Q: The target is Ycf54 from the PX clade, with this sequence: MIIKKSKLSNDEKFVAKYYFVAASNKFLLLSEPLEEILRERVQHYKRIKKPIDFWLLRSPAFLQSEQMKEFKDSLANDCCAIVSTQQSFIVWLKLRLNHVAKGEFFAPTLDIPKPLSFDAKS

The starting antibody Fv is: VH: EVQLVESGGGLVQPGGSLRLSCAASGFTLSSYRMHWVRQAPGKGLEWVASIFALLGITYYADSVKGRFTISADTSKNTAYLQMNSLRAEDTAVYYCARVLQPYSPIVGDGMDYWGQGTLVTVSS VL: DIQMTQSPSSLSASVGDRVTITCRASQDIDYFLAWYQQKPGKAPKLLIYSADTLQSGVPSRFSGSRSGTDFTLTISSLQPEDFATYYCQQWYAHSPTLTFGQGTKVEIK

Predicted complex (target, then binder):
Amino acid sequence: MIIKKSKLSNDEKFVAKYYFVAASNKFLLLSEPLEEILRERVQHYKRIKKPIDFWLLRSPAFLQSEQMKEFKDSLANDCCAIVSTQQSFIVWLKLRLNHVAKGEFFAPTLDIPKPLSFDAKS
Amino acid sequence: EVQLVESGGGLVQPGGSLRLSCAASGFTLSSYRMHWVRQAPGKGLEWVASIFALLGITYYADSVKGRFTISADTSKNTAYLQMNSLRAEDTAVYYCARVLQPYSPIVGDGMDYWGQGTLVTVSS
Amino acid sequence: DIQMTQSPSSLSASVGDRVTITCRASQDIDYFLAWYQQKPGKAPKLLIYSADTLQSGVPSRFSGSRSGTDFTLTISSLQPEDFATYYCQQWYAHSPTLTFGQGTKVEIK
């Protein structure tokens, strides 16, 4: 759902609610069967002709925001996230993945101007 | 170091077929969204196809849909473009390119590495 | 498909000039735009991604900006190595297709 009320500059922007799961890069990319889970979801989307509506972000910039400060403090360094505007997908994904943290944020805002960007630190 | 090397271009008659290869080194190809982009002589850039091999996600430009097939062989760290039913307007230099951000199934953030290109000429 | 209208198609400039190139998207593409430089016989080189983020190793005289669906590449002080053709390219997050602008050739005056 899109909710307007953001000032990033002289232009007003629609603000959307994003949902995500996050975990360490090591846990999510190496220890979990993420590939298999996401591949199953992609095959389902193909069968029902639904466009893919999720993003996998390594070192997502939104985790460095003030909105996410307390959330980030509960996570290890070197996180990745799977992000969507569809809450139901993130809930489904949470049921499939052990030991991931689930969260949400609003963007674009001054705190999170580019919701799908990553931190180029590594 | 990251490198992409295209091969397989050449002269072919209309209606013919070619397979292009994009050999990748210095990164795991299947973890990145890969693109084929072509450029006809003296013309601009035109996107052709993309693949995110990790999840088996492919997309095609309308101009090539049904005629071209993008694929990857993860064991060879190589992407391919199978081009069938070639037409004169397919004549171009074909580049493969990597999206900057890994693990991006639809969206990427610019293409940070490109190969040198391979020329395909479709002529009678 | 999202169309990118790039202007001008060509321009002539002198070393030291400030150069501005514009791309207009046919619909809202948020910040999902990249700029490339291409020299004859070479592959394109990424300059800017996410509308205004400078790629590693690209000189700071290059900058990008956005106002609505209008995107601008600026070269603050043109150098001899900057004579090339420049392309914008959208990669809108909600559409799997990519489109390039028609290109802008920057020539020595």

A: All the structures and binding outcomes here are computed predictions, and none is a measurement.

Q: With each chain numbered sequentially, H: and L: marking heavy and light, and target residues unprefixed, the first variant is H:I57Y + L:D52Y. H:I57 rests against V42 and I52, and L:D52 forms a salt bridge with K114. What happens?

A: It is predicted to bind far more weakly, and no reliable complex emerges. Tyrosine may crowd the isoleucine's site, or losing the charge pair may hurt. The starting design remains the parent sequence.

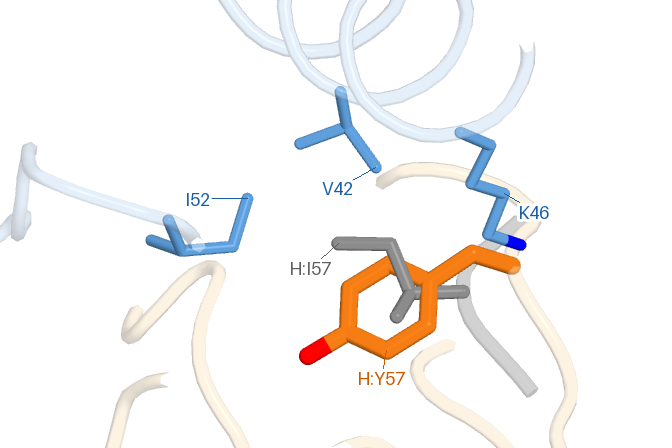
H:I57Y near V42, K46 and I52, with the old side chain gray, the new one orange and target residues blue. Dashes in these pictures mark polar contacts in a single prediction; some don't hold up in repeat predictions, and the text doesn't count them.

Q: What about H:L100M + L:Y31E? H:L100 contacts F118, while L:Y31 lies against K114 and P115 and hydrogen-bonds to the L116 backbone.

A: Predicted binding is much weaker, with no dependable placement. Glutamate might complement a lysine, but it probably cannot replace the ring's broad packing surface.

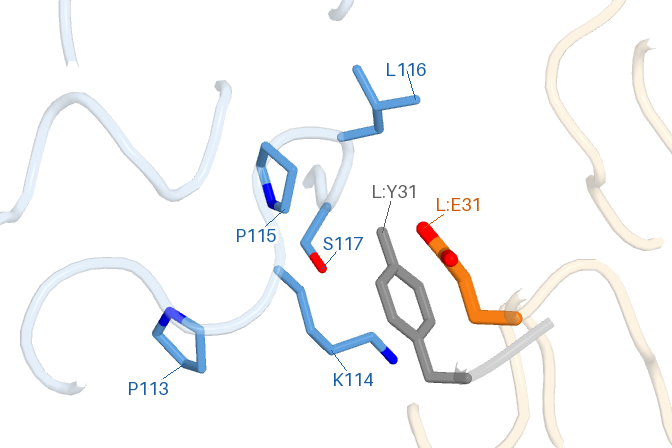
L:Y31E beside target residues P113 through S117.

Q: H:L54Y + L:Y31D puts aspartate at that tyrosine's site. H:L54 touches E35, and its backbone hydrogen-bonds to R39. How does this fare?

A: This variant is also predicted to bind far more weakly, and its contacts are uncertain. Aspartate is likely too short to reach the L116 backbone, although the added bulk at H:54 could contribute.

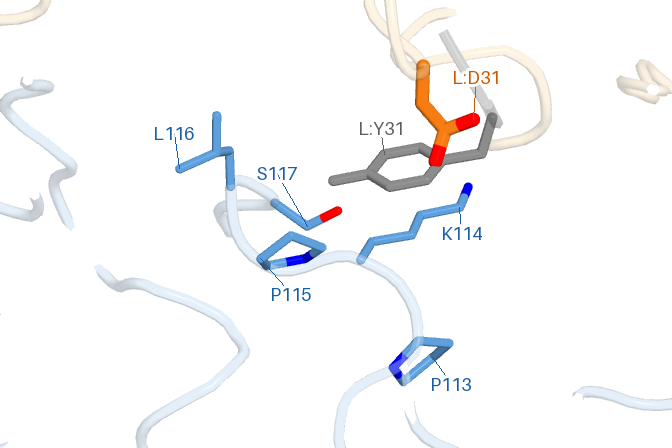
L:Y31D with the target loop around K114, P115 and L116.

Q: And H:Q101F + L:Y31E, replacing a glutamine against F118 and the same tyrosine against K114 and P115?

A: Binding is expected to be much weaker, with no trustworthy pose. Any aromatic pairing with F118 apparently fails to make up for what is lost.

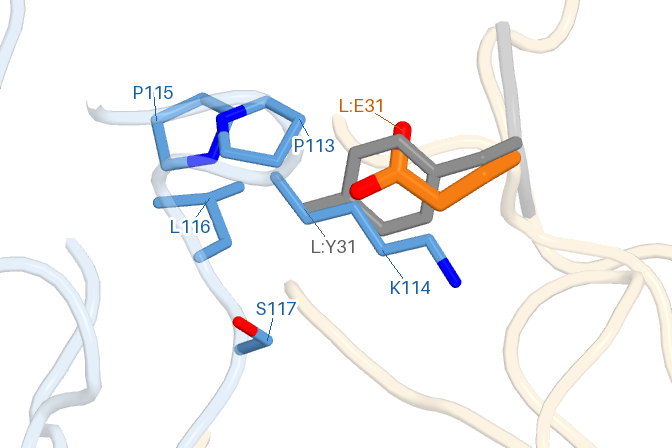
L:Y31E near P113 through S117, with the variant overlaid on the earlier pose.

Q: L:Y31N + L:F32T changes that tyrosine and its neighbor, which only grazes L116. What do neutral polar residues do here?

A: The variant is predicted to bind far more weakly and cannot be placed reliably. Since no charge is added, lost aromatic surface is a plausible cause.

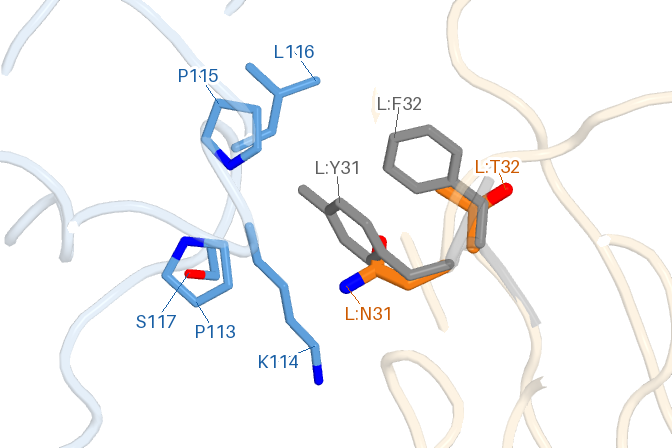
L:Y31N + L:F32T beside P113 through S117, with the variant superimposed on the earlier pose.

Q: In H:Y103F + L:Y31R, the heavy-chain tyrosine starts against L29 and L56, the light-chain one against K114 and P115. What is the result?

A: Modelled binding is again much weaker, leaving the geometry unresolved. Phenylalanine keeps the ring, so suspicion falls more on arginine, which brings positive charge near K114.

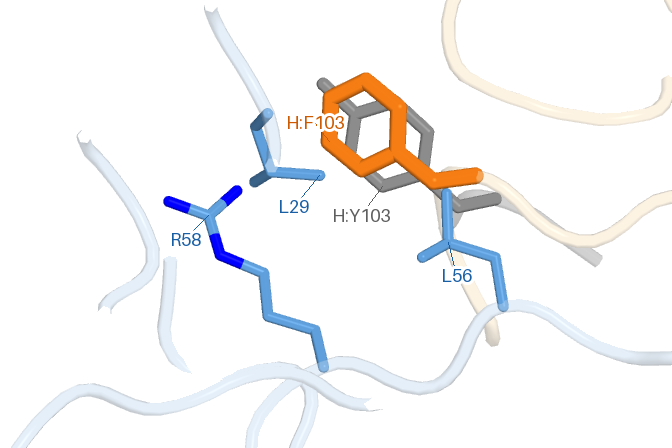
H:Y103F among L29, L56 and R58.

Q: How about H:I106G + L:H94N? H:I106 leans on I52, and L:H94 on W55.

A: It is predicted to bind about as tightly as the parent sequence, which is kept. Glycine makes no lasting contact, asparagine skims I52 and W55, and H:I57 leaves I52. New contacts may compensate: H:P102 meets R58, while L:D28 and L:R66 form salt bridges with K13 and D11, respectively.

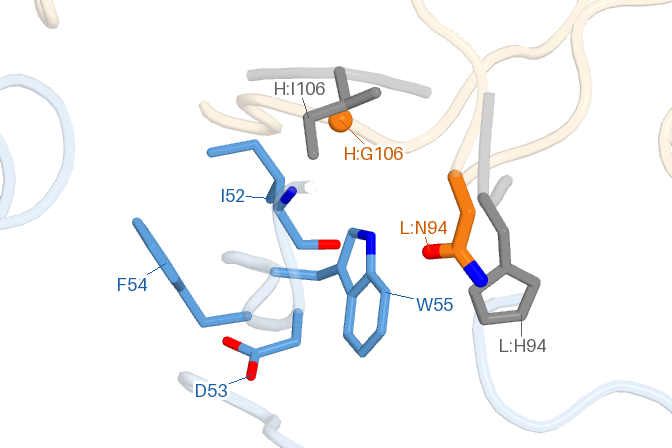
H:I106G + L:H94N alongside target residues I52 through W55.

Q: H:P105I + L:S50P replaces a proline against F54 and a serine that touches K114 and hydrogen-bonds to it through the backbone. What follows?

A: Much weaker binding is predicted, without a credible pose. Removing one proline and adding another could reshape either loop, perhaps disrupting the bond to K114.

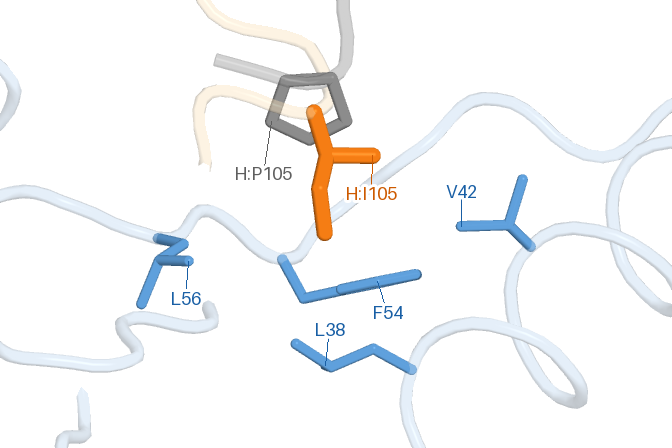
H:P105I near L38, V42, F54 and L56.

Q: What of H:I57G + L:S50Y, changing the isoleucine on V42 and I52 and the serine on K114?

A: This pair is predicted to bind far more weakly, with its position uncertain. Glycine gives up hydrophobic packing, and tyrosine may not fit where serine does.

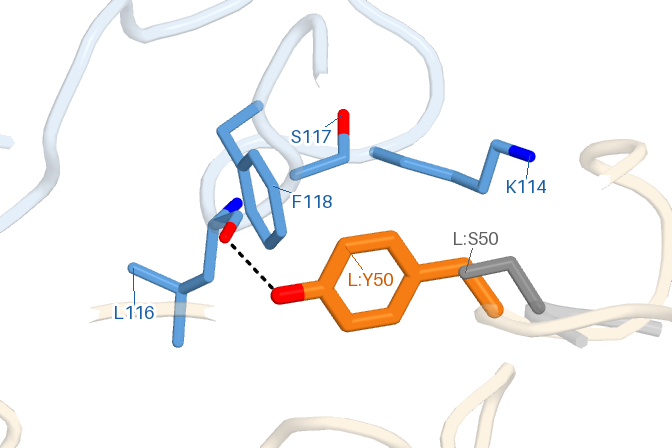
L:S50Y beside K114, L116, S117 and F118.

Q: H:Q101S + L:Y31D shortens the residues against F118 and the K114 loop. How does it compare?

A: Computed binding is much weaker, with no clear arrangement. Every variant replacing L:Y31 shares this outcome, suggesting that the tyrosine matters, although none changes it alone.

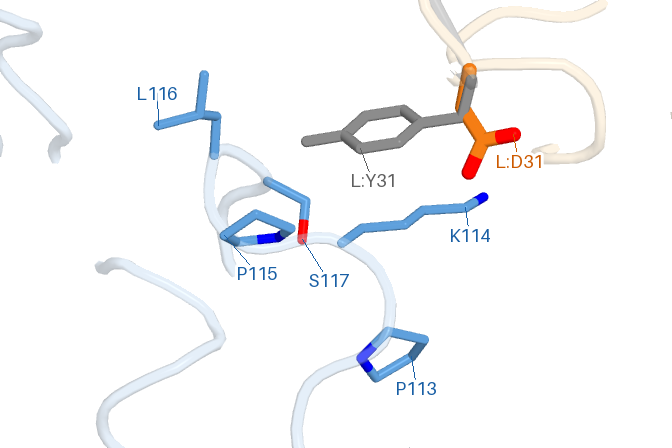
L:Y31D near P113 through S117, with the variant placed on the earlier pose.

Q: In H:S104A + L:D30V, the serine brushes L56 and the aspartate forms a salt bridge with K13. What is predicted?

A: The variant is expected to bind far more weakly, and no convincing complex forms. Losing the charge pair with K13 seems a likelier cause than trimming the serine.

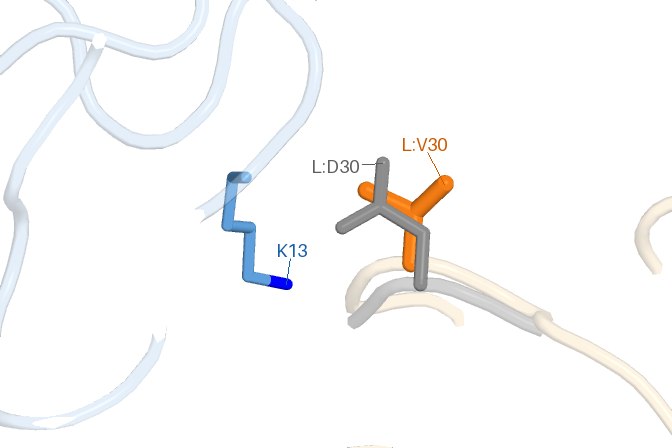
L:D30V and K13, with the variant overlaid on the earlier pose.

Q: And H:S30R + L:A93P? H:S30 has no consistent target contact, and L:A93 lightly touches W55 and L116.

A: It is predicted to bind more tightly and becomes the parent sequence. H:R30 forms a salt bridge with E35, despite the like charge of nearby R39. L:P93 keeps the light contacts, and L:Y49 now meets F118. The charge pair, a stiffer loop or both may help.

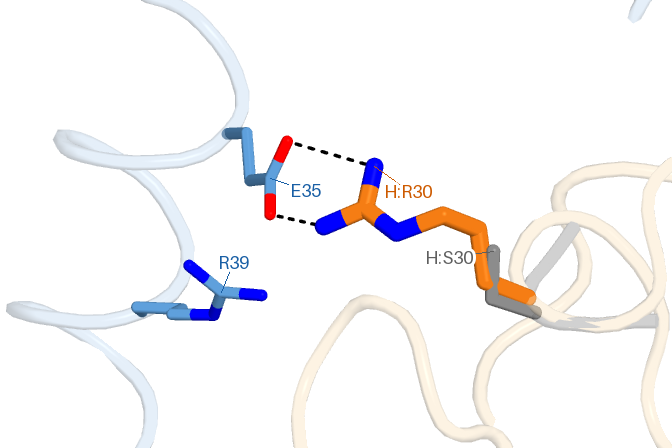
H:S30R with E35 and R39.

Q: On that background, what does H:I57L + H:L100F do? The old residues contact V42 and I52, and F118, respectively.

A: Predicted binding is weaker, so neither is kept. H:L57 retains V42 but loses I52, while H:F100 still contacts F118. Isoleucine's branching may fit better, or the larger ring may sit awkwardly.

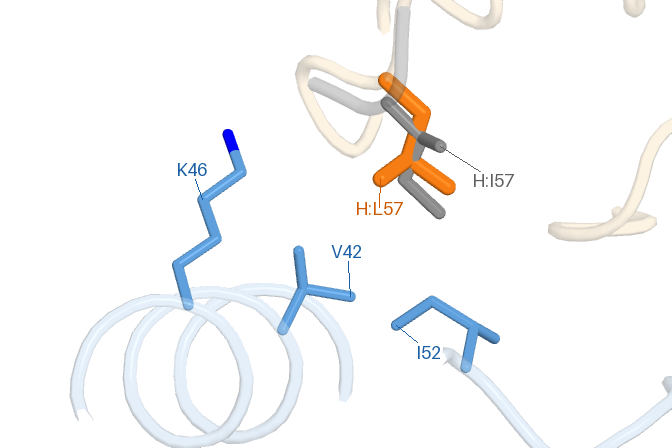
H:I57L next to V42, K46 and I52.

Q: H:T58D + H:Y103G replaces a threonine with no stable contact and the tyrosine against L29 and L56. How does it fare?

A: Tighter binding is predicted, and both substitutions join the parent sequence. H:D58 engages K46 through a salt bridge and a backbone hydrogen bond, and H:Y59 also meets K46. H:G103 only grazes L56, L57 and R58. H:L55 trades packing against R39 and V42 for packing against E35 and a backbone hydrogen bond to R39. The acid may anchor its loop while glycine allows resettling, but their effects cannot be separated.

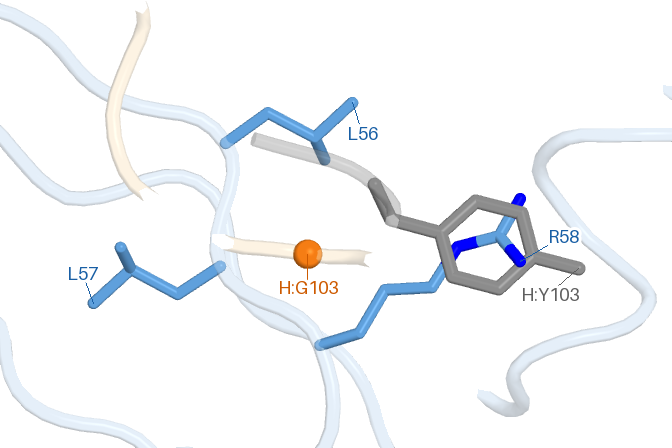
H:Y103G near L56, L57 and R58, with the old binder overlaid on the new pose.

Q: What about H:S104T + L:H94R? H:S104 brushes L56, while L:H94 now lies against W55 and hydrogen-bonds to the I52 backbone through both backbone and side chain.

A: It is predicted to bind more weakly and is dropped. Threonine gains a hydrogen bond to the L56 backbone, but arginine exchanges the histidine's contacts for packing against P51. That loss probably outweighs the gain.

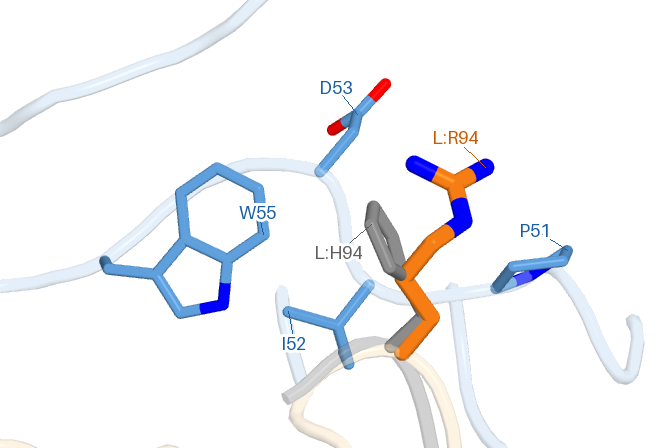
L:H94R among P51, I52, D53 and W55.

Q: In H:P105Y + L:D52E, the proline now just skims L56, and the aspartate still pairs with K114. What happens?

A: Modelled binding is far weaker, so the parent sequence stands. Tyrosine presses against L56 and R58, glutamate holds no steady contact, and the pose shifts. Despite some new contacts, H:L55 and H:D58 lose their backbone hydrogen bonds, and H:R30 approaches R39. The ring may displace the binder, or the longer acid may misalign with K114.

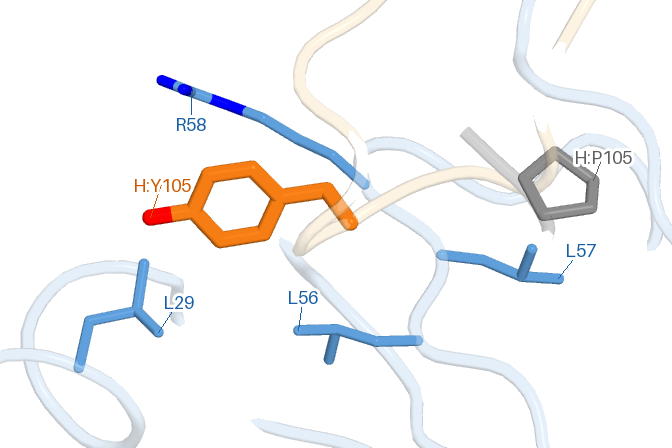
H:P105Y near L29, L56, L57 and R58, with the old binder superimposed on the new pose.

Q: And H:L54S + H:P105I, where the old residues only graze E35 and L56, respectively?

A: Predicted binding is essentially unchanged, and neither is carried forward. Serine lightly touches E35 and R39, while isoleucine nestles against L38 and L56. This tolerance points to L:S50P as the earlier problem alongside H:P105I, though the background differs.

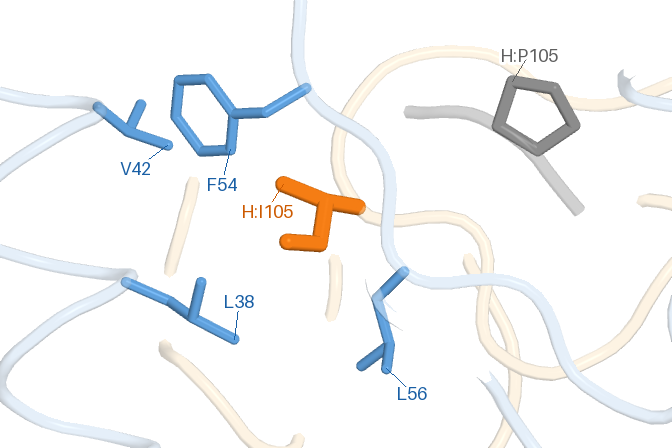
H:P105I near L38, V42, F54 and L56, with the old binder placed on the new pose.

Q: Which design is best overall?

A: It carries H:S30R + H:T58D + H:Y103G + L:A93P and is predicted to bind far more tightly than the start, with moderate confidence in its interface. Its sequence is: VH: EVQLVESGGGLVQPGGSLRLSCAASGFTLRSYRMHWVRQAPGKGLEWVASIFALLGIDYYADSVKGRFTISADTSKNTAYLQMNSLRAEDTAVYYCARVLQPGSPIVGDGMDYWGQGTLVTVSS VL: DIQMTQSPSSLSASVGDRVTITCRASQDIDYFLAWYQQKPGKAPKLLIYSADTLQSGVPSRFSGSRSGTDFTLTISSLQPEDFATYYCQQWYPHSPTLTFGQGTKVEIK

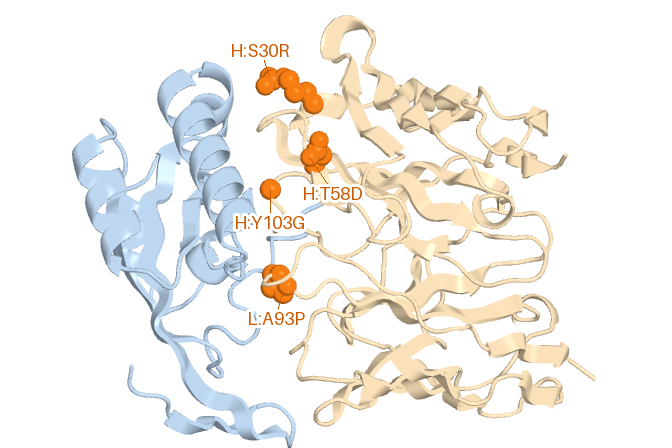
The final complex, with the target pale blue, the binder pale orange and substituted side chains as orange spheres.

Q: What does this target want from a binder?

A: The predictions favor aromatic L:Y31 and small L:S50 at the K114 loop, with aspartates facing lysines: L:D30 at K13, L:D52 at K114 and H:D58 at K46. They favor aliphatic H:L55 and H:I57 on the helix bearing L38 and V42, H:L100 and H:Q101 against F118, and the compact rings of L:P93 and L:H94 against W55. Arginine at H:30 and glycine at H:103 each belong to a favored pair.

They disfavor variants that replace L:Y31, L:D30, L:D52 or H:I57, or that put proline or tyrosine at L:50, tyrosine at H:105 or arginine at L:94. Because the substitutions all come in pairs, each single-position preference remains an inference.